The target is an acyl carrier protein from Cyclobacteriaceae.

Target sequence: MNQQFTLLKKAAEVFHSYGISLSGARKNDHFIQKLNMDPIFINGLIFELEYQLQLFLQDEKLQKAATPKELIALFLEIPQDN

Starting minibinder: RRKEIMFRKAKRFLRGFPDEAESHPSPEKVRLMVSYLKRAAEAAKEGARSEEDRRVAEELLRLAERAGRAGGPEEFERLIEEVREAASRLR

The two are predicted to dock like this:
Amino acid sequence: MNQQFTLLKKAAEVFHSYGISLSGARKNDHFIQKLNMDPIFINGLIFELEYQLQLFLQDEKLQKAATPKELIALFLEIPQDN
Amino acid sequence: RRKEIMFRKAKRFLRGFPDEAESHPSPEKVRLMVSYLKRAAEAAKEGARSEEDRRVAEELLRLAERAGRAGGPEEFERLIEEVREAASRLR
């Protein structure tokens, strides 16, 4: 419960630094087609999320997320492991 | 364990960064690129398992600082080449 709130707060902060409000329509925009992000910035955003959340995902899964909403959903699906 | 995964991802990012970088970035792009280099270098330093990898990560961090001060595209391109060389030495 607290983990998902903390995760969403951190993710919102990262996206906000890119000018993307998760409360707005842009969370559904395609990184490339609508947001016009170069690969370096998409990859940097993903790495920043992984670093800030301390959750490191397989590249195959990350490549499937095309929008901010889809990317965040991947992090929310991760079970807590030790 | 988590630090090992963090280091591996940071290394991959640092090694791939030069090929993805633009040679004539706008000031906003430079700011973001510098922040990415700093973050990845910090992660590599935190996750390094050897003194040599830690020293290379510190070198990469210094390169990121210099990239933020680059006075033009030639200097920025030269710094990107130095990042390529340094990142290739991470084990």
């Amino acid at each position: 419960m607290n983990q998902q709130f903390t995760l969403l707060k951190k993710a919102a902060e990262v996206f906000h630094s890119y000018g993307i409000s998760l409360s707005g329509a842009r969370k559904n925009d395609h990184f490339i087609q609508k947001l016009n992000m170069d690969p370096i910035f998409i990859n940097g955003l993903i790495f920043e999320l992984e670093y800030q959340l301390q959750l490191f995902l397989q590249d195959e899964k990350l490549q499937k997320a095309a929008t901010p909403k889809e990317l965040i959903a991947l992090f929310l699906e991760i079970p807590q492991d030790n | 364990r988590r630090k090992e995964i963090m280091f591996r991802k940071a290394k991959r990012f640092l090694r791939g960064f030069p090929d993805e970088a633009e040679s004539h970035p706008s000031p906003e792009k430079v700011r973001l690129m510098v922040s990415y280099l700093k973050r990845a270098a910090e992660a590599a330093k935190e996750g390094a398992r050897s003194e040599e990898d830690r020293r290379v990560a510190e070198e990469l961090l210094r390169l990121a600082e210099r990239a933020g001060r680059a006075g033009g595209p030639e200097e920025f391109e030269r710094l990107i080449e130095e990042v390529r060389e340094a990142a290739s030495r991470l084990r």

All structures and binding outcomes described here are computed predictions, and none was checked by experiment.

The first design changed the binder by K9->E/F13->L and was predicted to bind much more weakly than the start. In the binder's first helix, K9 had formed salt bridges with target E50 and D59, lain against F56 and hydrogen-bonded to the backbone of L57. Binder F13 had covered target N43 and G44. The mutant could not be placed reliably on the target. A glutamate facing two acidic residues is a likely cause, though the two mutations were not separated.

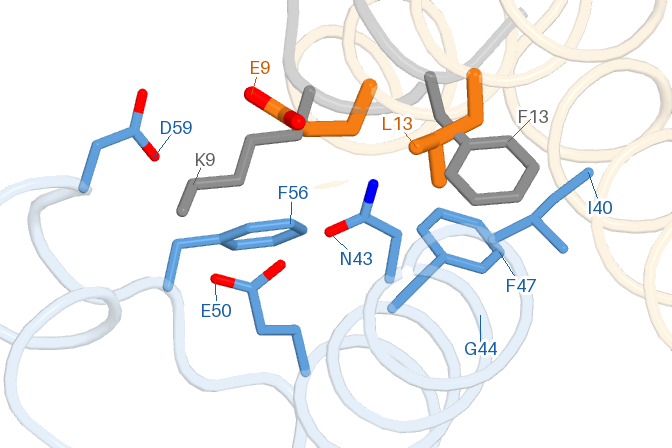
K9->E/F13->L near target N43, G44, E50, F56 and D59, with old side chains in gray, new ones in orange and target residues in blue. Here and below, any dashes link polar atoms that lie close in one sampled model; a bond that most other predictions lack is treated as absent in the text.

R2->E/A10->V, again made on the starting binder, was predicted to be strongly deleterious. Binder R2 had only grazed target Q54, while binder A10 sat against the ring of target F47. No dependable model of the complex emerged, but a branched valine may need more room than that ring leaves.

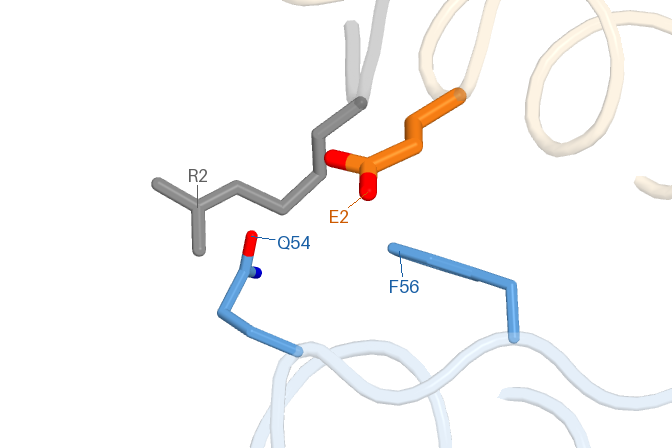
Binder R2->E beside target Q54 and F56.

With M6->V/A40->K, predicted binding fell sharply. Binder M6 had rested on target Y51 and F56, and A40, in the binder's second helix, lay at the edge of target F47. The new binding mode was uncertain. Valine lacks methionine's reach, and lysine brings bulk and charge toward an aromatic surface, so either could have contributed.

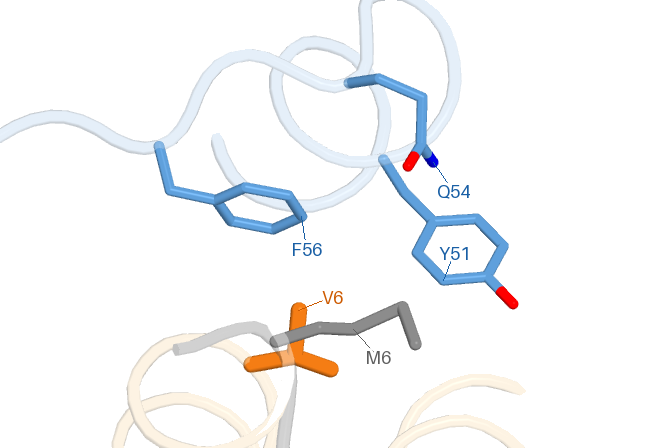
Binder M6->V with target Y51, Q54 and F56.

The combination E20->R/L32->W/A43->P was predicted to impair binding. The binder's loop residue E20 had touched target I40 and hydrogen-bonded to N43. Along its second helix, L32 had met target F41, and A43 had met target F47 and Y51. The mutant's placement was too doubtful to read new contacts from. Proline tends to disrupt helices, which makes it one suspect among the three.

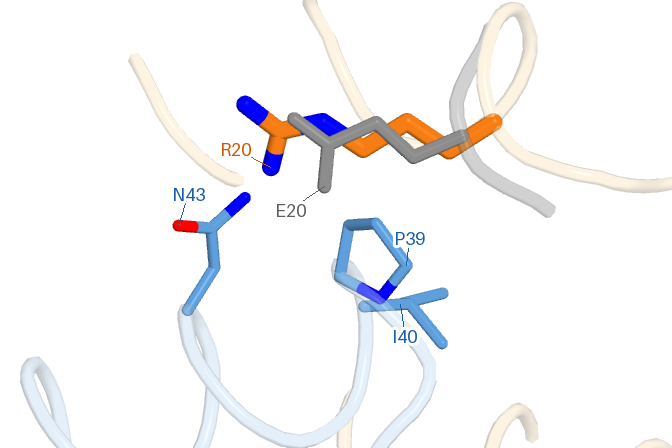
Binder E20->R next to target P39, I40 and N43.

E22->D/R39->H was predicted to be neutral, and the start remained the working design. Binder position 22, in a loop, had no lasting contact in either form. Binder R39 had stretched across target F47 and Y51 and made a salt bridge with E48. Histidine gave up the aromatic contacts but touched target E48 and hydrogen-bonded to it, which may have been enough to compensate.

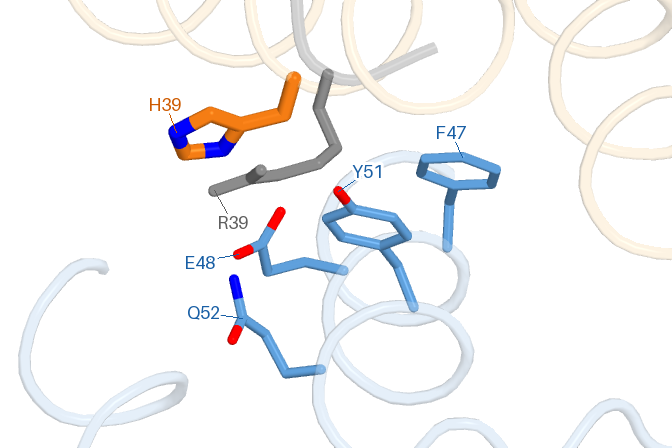
Binder R39->H among target F47, E48, Y51 and Q52.

A design carrying M6->V/A40->Y was predicted to bind far more weakly, and it yielded no trustworthy complex. It again removed the binder methionine that lay on target Y51 and F56, this time while putting a large ring near target F47. Both designs with valine at binder position 6 also enlarged position 40, so lost packing could not be told apart from crowding.

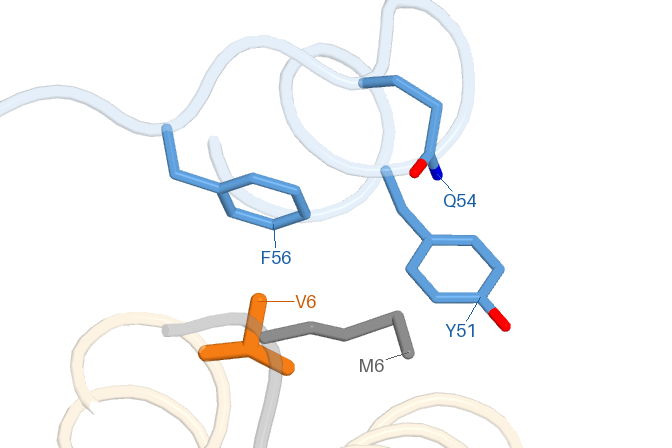
Target Y51, Q54 and F56 around binder M6->V.

Predicted binding was essentially unchanged by R12->K/E46->K, and neither mutation was kept. Lysine at binder position 12 preserved the salt bridge to target D59 and also packed against it. At binder position 46, lysine retained the hydrogen bond to target Y51 but lost the packing, while binder A40 settled onto target F47. The surviving polar contacts may explain why even a charge reversal was tolerated.

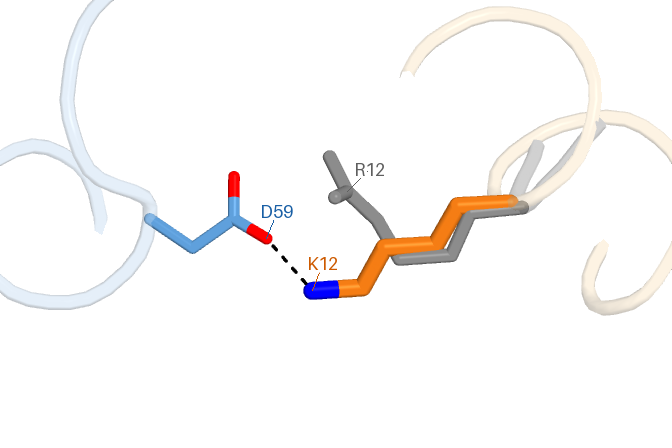
Binder R12->K opposite target D59.

E4->R/F13->L/Y36->I was predicted to bind much more tightly and became the working design. Binder position 4 stayed out of the interface. Where binder F13 had lain over target N43 and G44, leucine engaged target F47. Binder I36 lost the tyrosine's hydrogen bond to target Y18 but still packed against Y18, F41 and G44. Elsewhere, binder R2 gained contact with target F56, and binder L32 with target Y18.

The two smaller hydrophobic side chains may have let the helices seat better, although no single mutation can take the credit. The presence of F13->L here also points toward K9->E as the trouble in the first design.

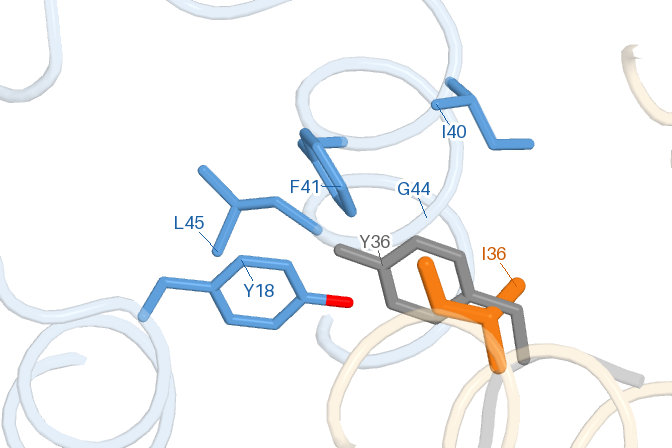
Binder Y36->I with target Y18, I40, F41, G44 and L45.

On this new background, M6->A/A10->S/I36->V was predicted to be deleterious. Binder M6 had by now spanned target F47, E50, Y51 and F56, whereas alanine reached only F56. Binder V36 kept target G44 but lost Y18 and F41. Serine at binder position 10 still met target F47, and binder R2 slipped off target F56. Thinner packing in both helices is a reasonable explanation.

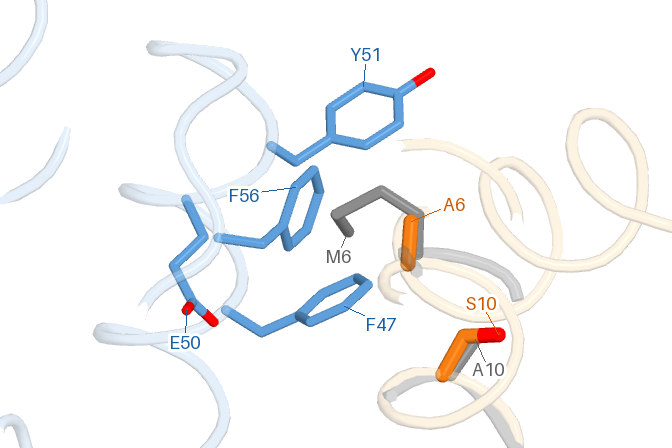
Binder M6->A/A10->S facing target F47, E50, Y51 and F56.

The pair R1->S/H24->I was predicted to improve binding and was carried into the working design. Both are loop positions in the binder, and neither held a steady contact with the target before or after mutation. The contacts do not explain this gain.

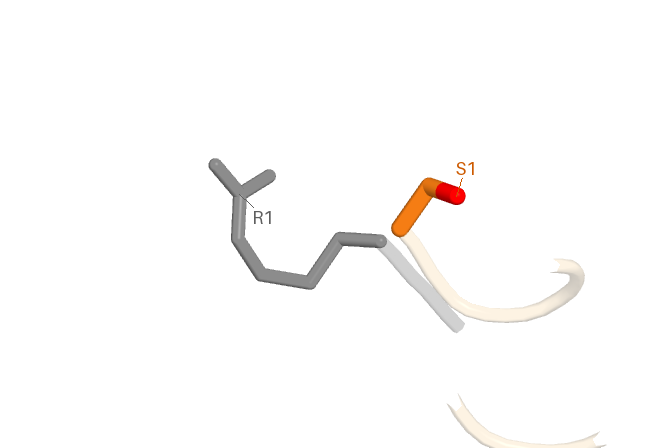
Binder R1->S, with no target residue close enough to be drawn.

A40->R/A43->E/E46->T, all in the binder's second helix, was predicted to impair binding severely. The new arginine still touched target F47, and the glutamate still touched target F47 and Y51, but threonine lost both the hydrogen bond and the packing with Y51. Binder M6 also left target F56 and binder R39 stopped packing against target E48, though binder M33 picked up target I40. Long, charged side chains probably fit this aromatic patch less well than the alanines did.

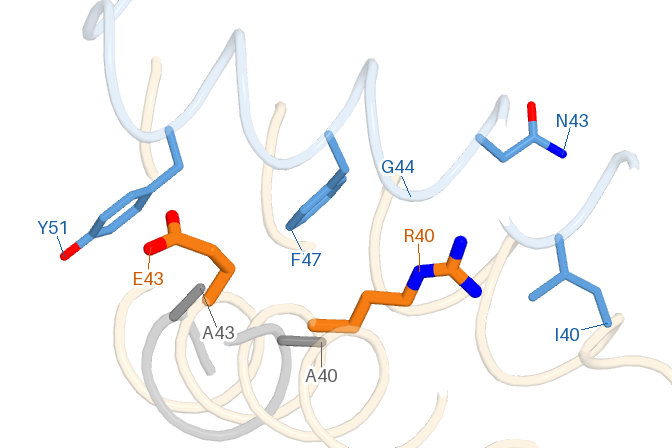
Binder A40->R/A43->E near target I40, N43, G44, F47 and Y51.

For I36->Q/E46->I the prediction was neutral, so the working design stood. Binder I36, which by this stage packed only against target G44, gave way to a glutamine that kept that contact, touched target Y18, and hydrogen-bonded to both Y18 and the backbone of target I40. Isoleucine at binder position 46 lost the hydrogen bond to target Y51 and only brushed the ring. Binder L13 gained target N43 and G44, while binder M6 and A40 lost target F47, and M6 also lost target E50. The gains and losses may have cancelled.

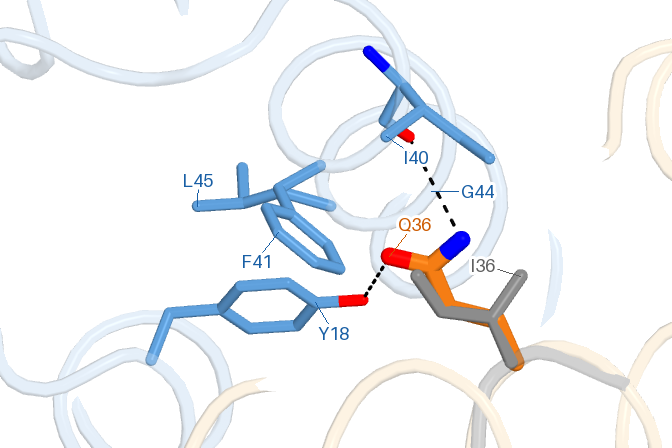
Binder I36->Q alongside target Y18, I40, F41, G44 and L45.

Much weaker binding was predicted for R2->L/L32->F/R39->N. Binder L2 kept target F56 but lost Q54, and binder F32 met target Y18 and F41 just as leucine had. The clearest change was at binder position 39, where asparagine lost the salt bridge to target E48 and hardly reached F47, E48 or Y51. Binder M6 and A40 also came away from target F47. Since histidine had held on to target E48 in a neutral design, losing that anchor may have mattered here.

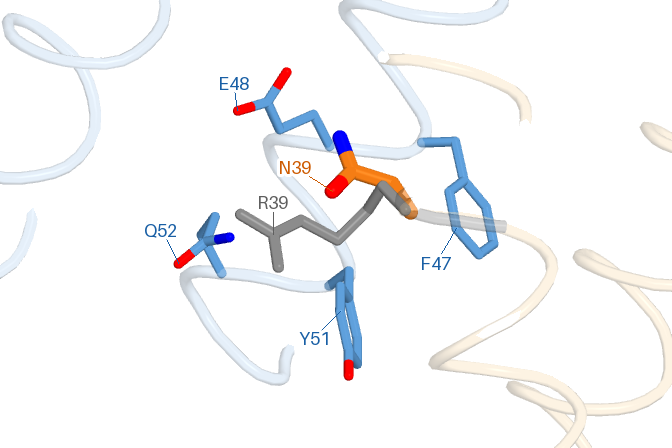
Binder R39->N with target F47, E48, Y51 and Q52.

R2->S/P73->D made no appreciable difference to predicted binding and was not adopted. Serine at binder position 2 stayed against target F56 while giving up Q54, which suggests that the Q54 contact was dispensable. Position 73, in the binder's fourth helix, did not engage the target as either proline or aspartate.

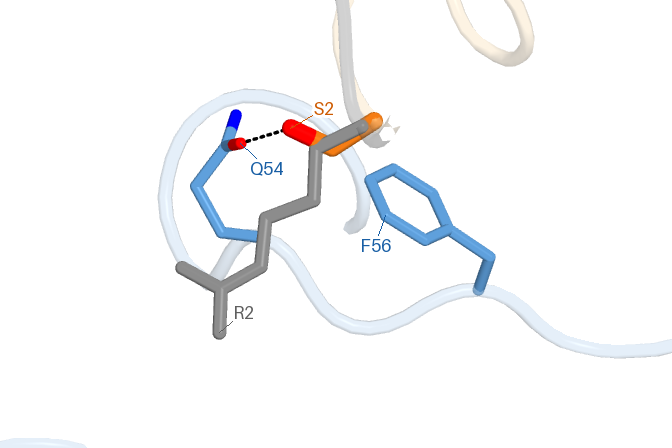
Binder R2->S beside target Q54 and F56.

The design with F17->M/I36->A was predicted to bind far more weakly. Methionine in the binder's loop kept the phenylalanine's contact with target I40, but alanine at binder position 36 only skimmed target Y18 and G44. Further along that helix, A43 lost its packing with target F47, and E46 with target Y51. New packing by binder R12 on target D59 and binder L13 on target N43 apparently did not compensate. Alanine was probably too small to fill the space over target G44.

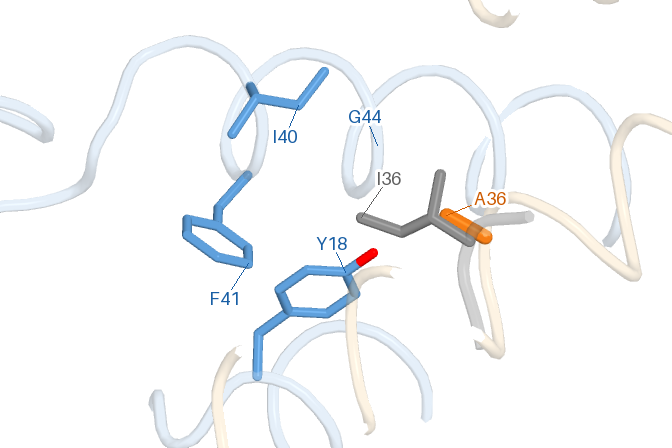
Binder I36->A near target Y18, I40, F41 and G44.

A10->K/A40->V was predicted to be highly deleterious. Both binder alanines had lain against target F47, one from each helix, and after their replacement no reliable bound arrangement was found. As with the earlier enlargements at these positions, the likely reading is that there is little spare room around that ring.

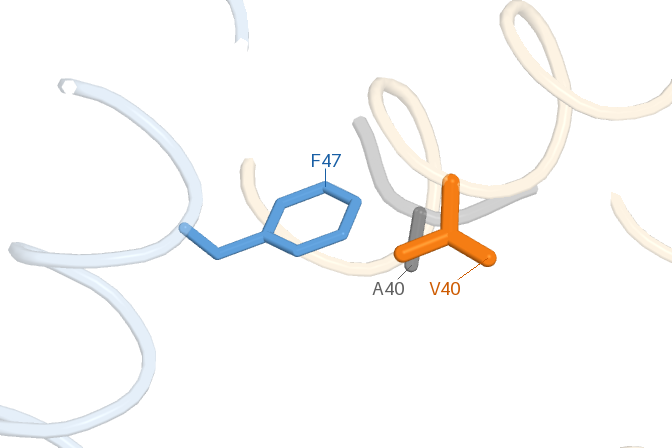
Binder A40->V beside target F47, with the variant laid onto the earlier design's pose.

L13->S/M33->S/I36->F was predicted to impair binding greatly. Serine at binder position 13 lost target F47 and found no steady replacement. Binder M33 had packed against target F41, but serine only grazed that residue and I40. Binder F36 still covered target G44, while binder M6 lost target E50 and binder A40 lost target F47. Removing two hydrophobic contacts could account for the result, and the return of a bulky ring at position 36 may have added to it.

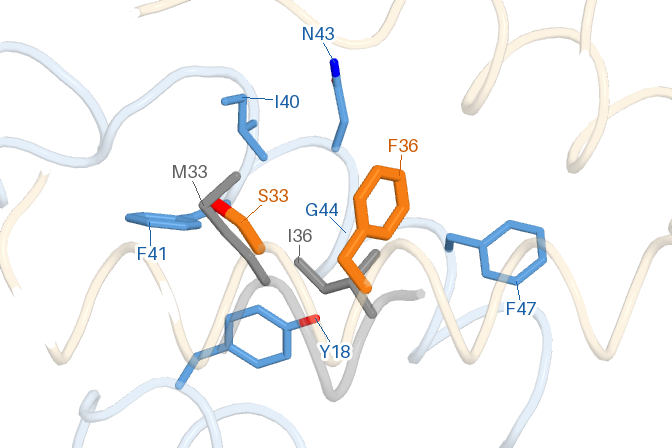
Binder M33->S/I36->F with target Y18, I40, F41, N43, G44 and F47.

The best design overall carried R1->S/E4->R/F13->L/H24->I/Y36->I. It was predicted to bind much more tightly than the start, and its interface was modelled with confidence.

Final sequence: SRKRIMFRKAKRLLRGFPDEAESIPSPEKVRLMVSILKRAAEAAKEGARSEEDRRVAEELLRLAERAGRAGGPEEFERLIEEVREAASRLR

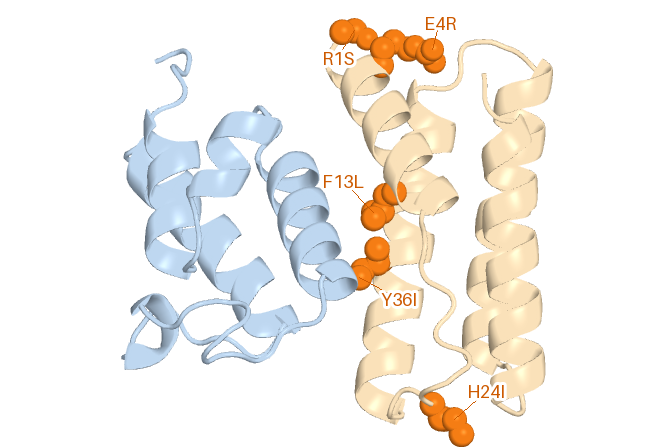
The final complex, with the target in pale blue, the binder in pale orange and the side chains that differ from the start as orange spheres.

For this target, the predictions favor two helices fitted closely over a largely aromatic surface. Target F47 is the hub, surrounded by binder residues that include M6, A10, L13, A40 and A43. The preferred pattern in the binder is a long, flexible hydrophobic side chain at 6, leucine at 13, and alanine at 10, 40 and 43. Binder L32 and M33 extend the hydrophobic cover to target F41, and binder F17 and P18 cover target I40. Over target G44, binder position 36 appears to suit a medium-sized side chain, with isoleucine favored and glutamine tolerated.

Around that core, the predictions favor positive charges facing the target's acids: binder K9 with target E50, R12 with target D59, K29 with target D38, and R39 with target E48. Lysine at binder position 12 and histidine at 39 kept their partners and were tolerated, and positions 2 and 46 also allowed some variety. Because the mutations came in groups, the warnings are inferences. They argue against an acid at binder position 9, larger residues in place of the alanines around target F47, proline in the second helix, and side chains at 6, 13, 33, 36 or 39 too short to reach the target.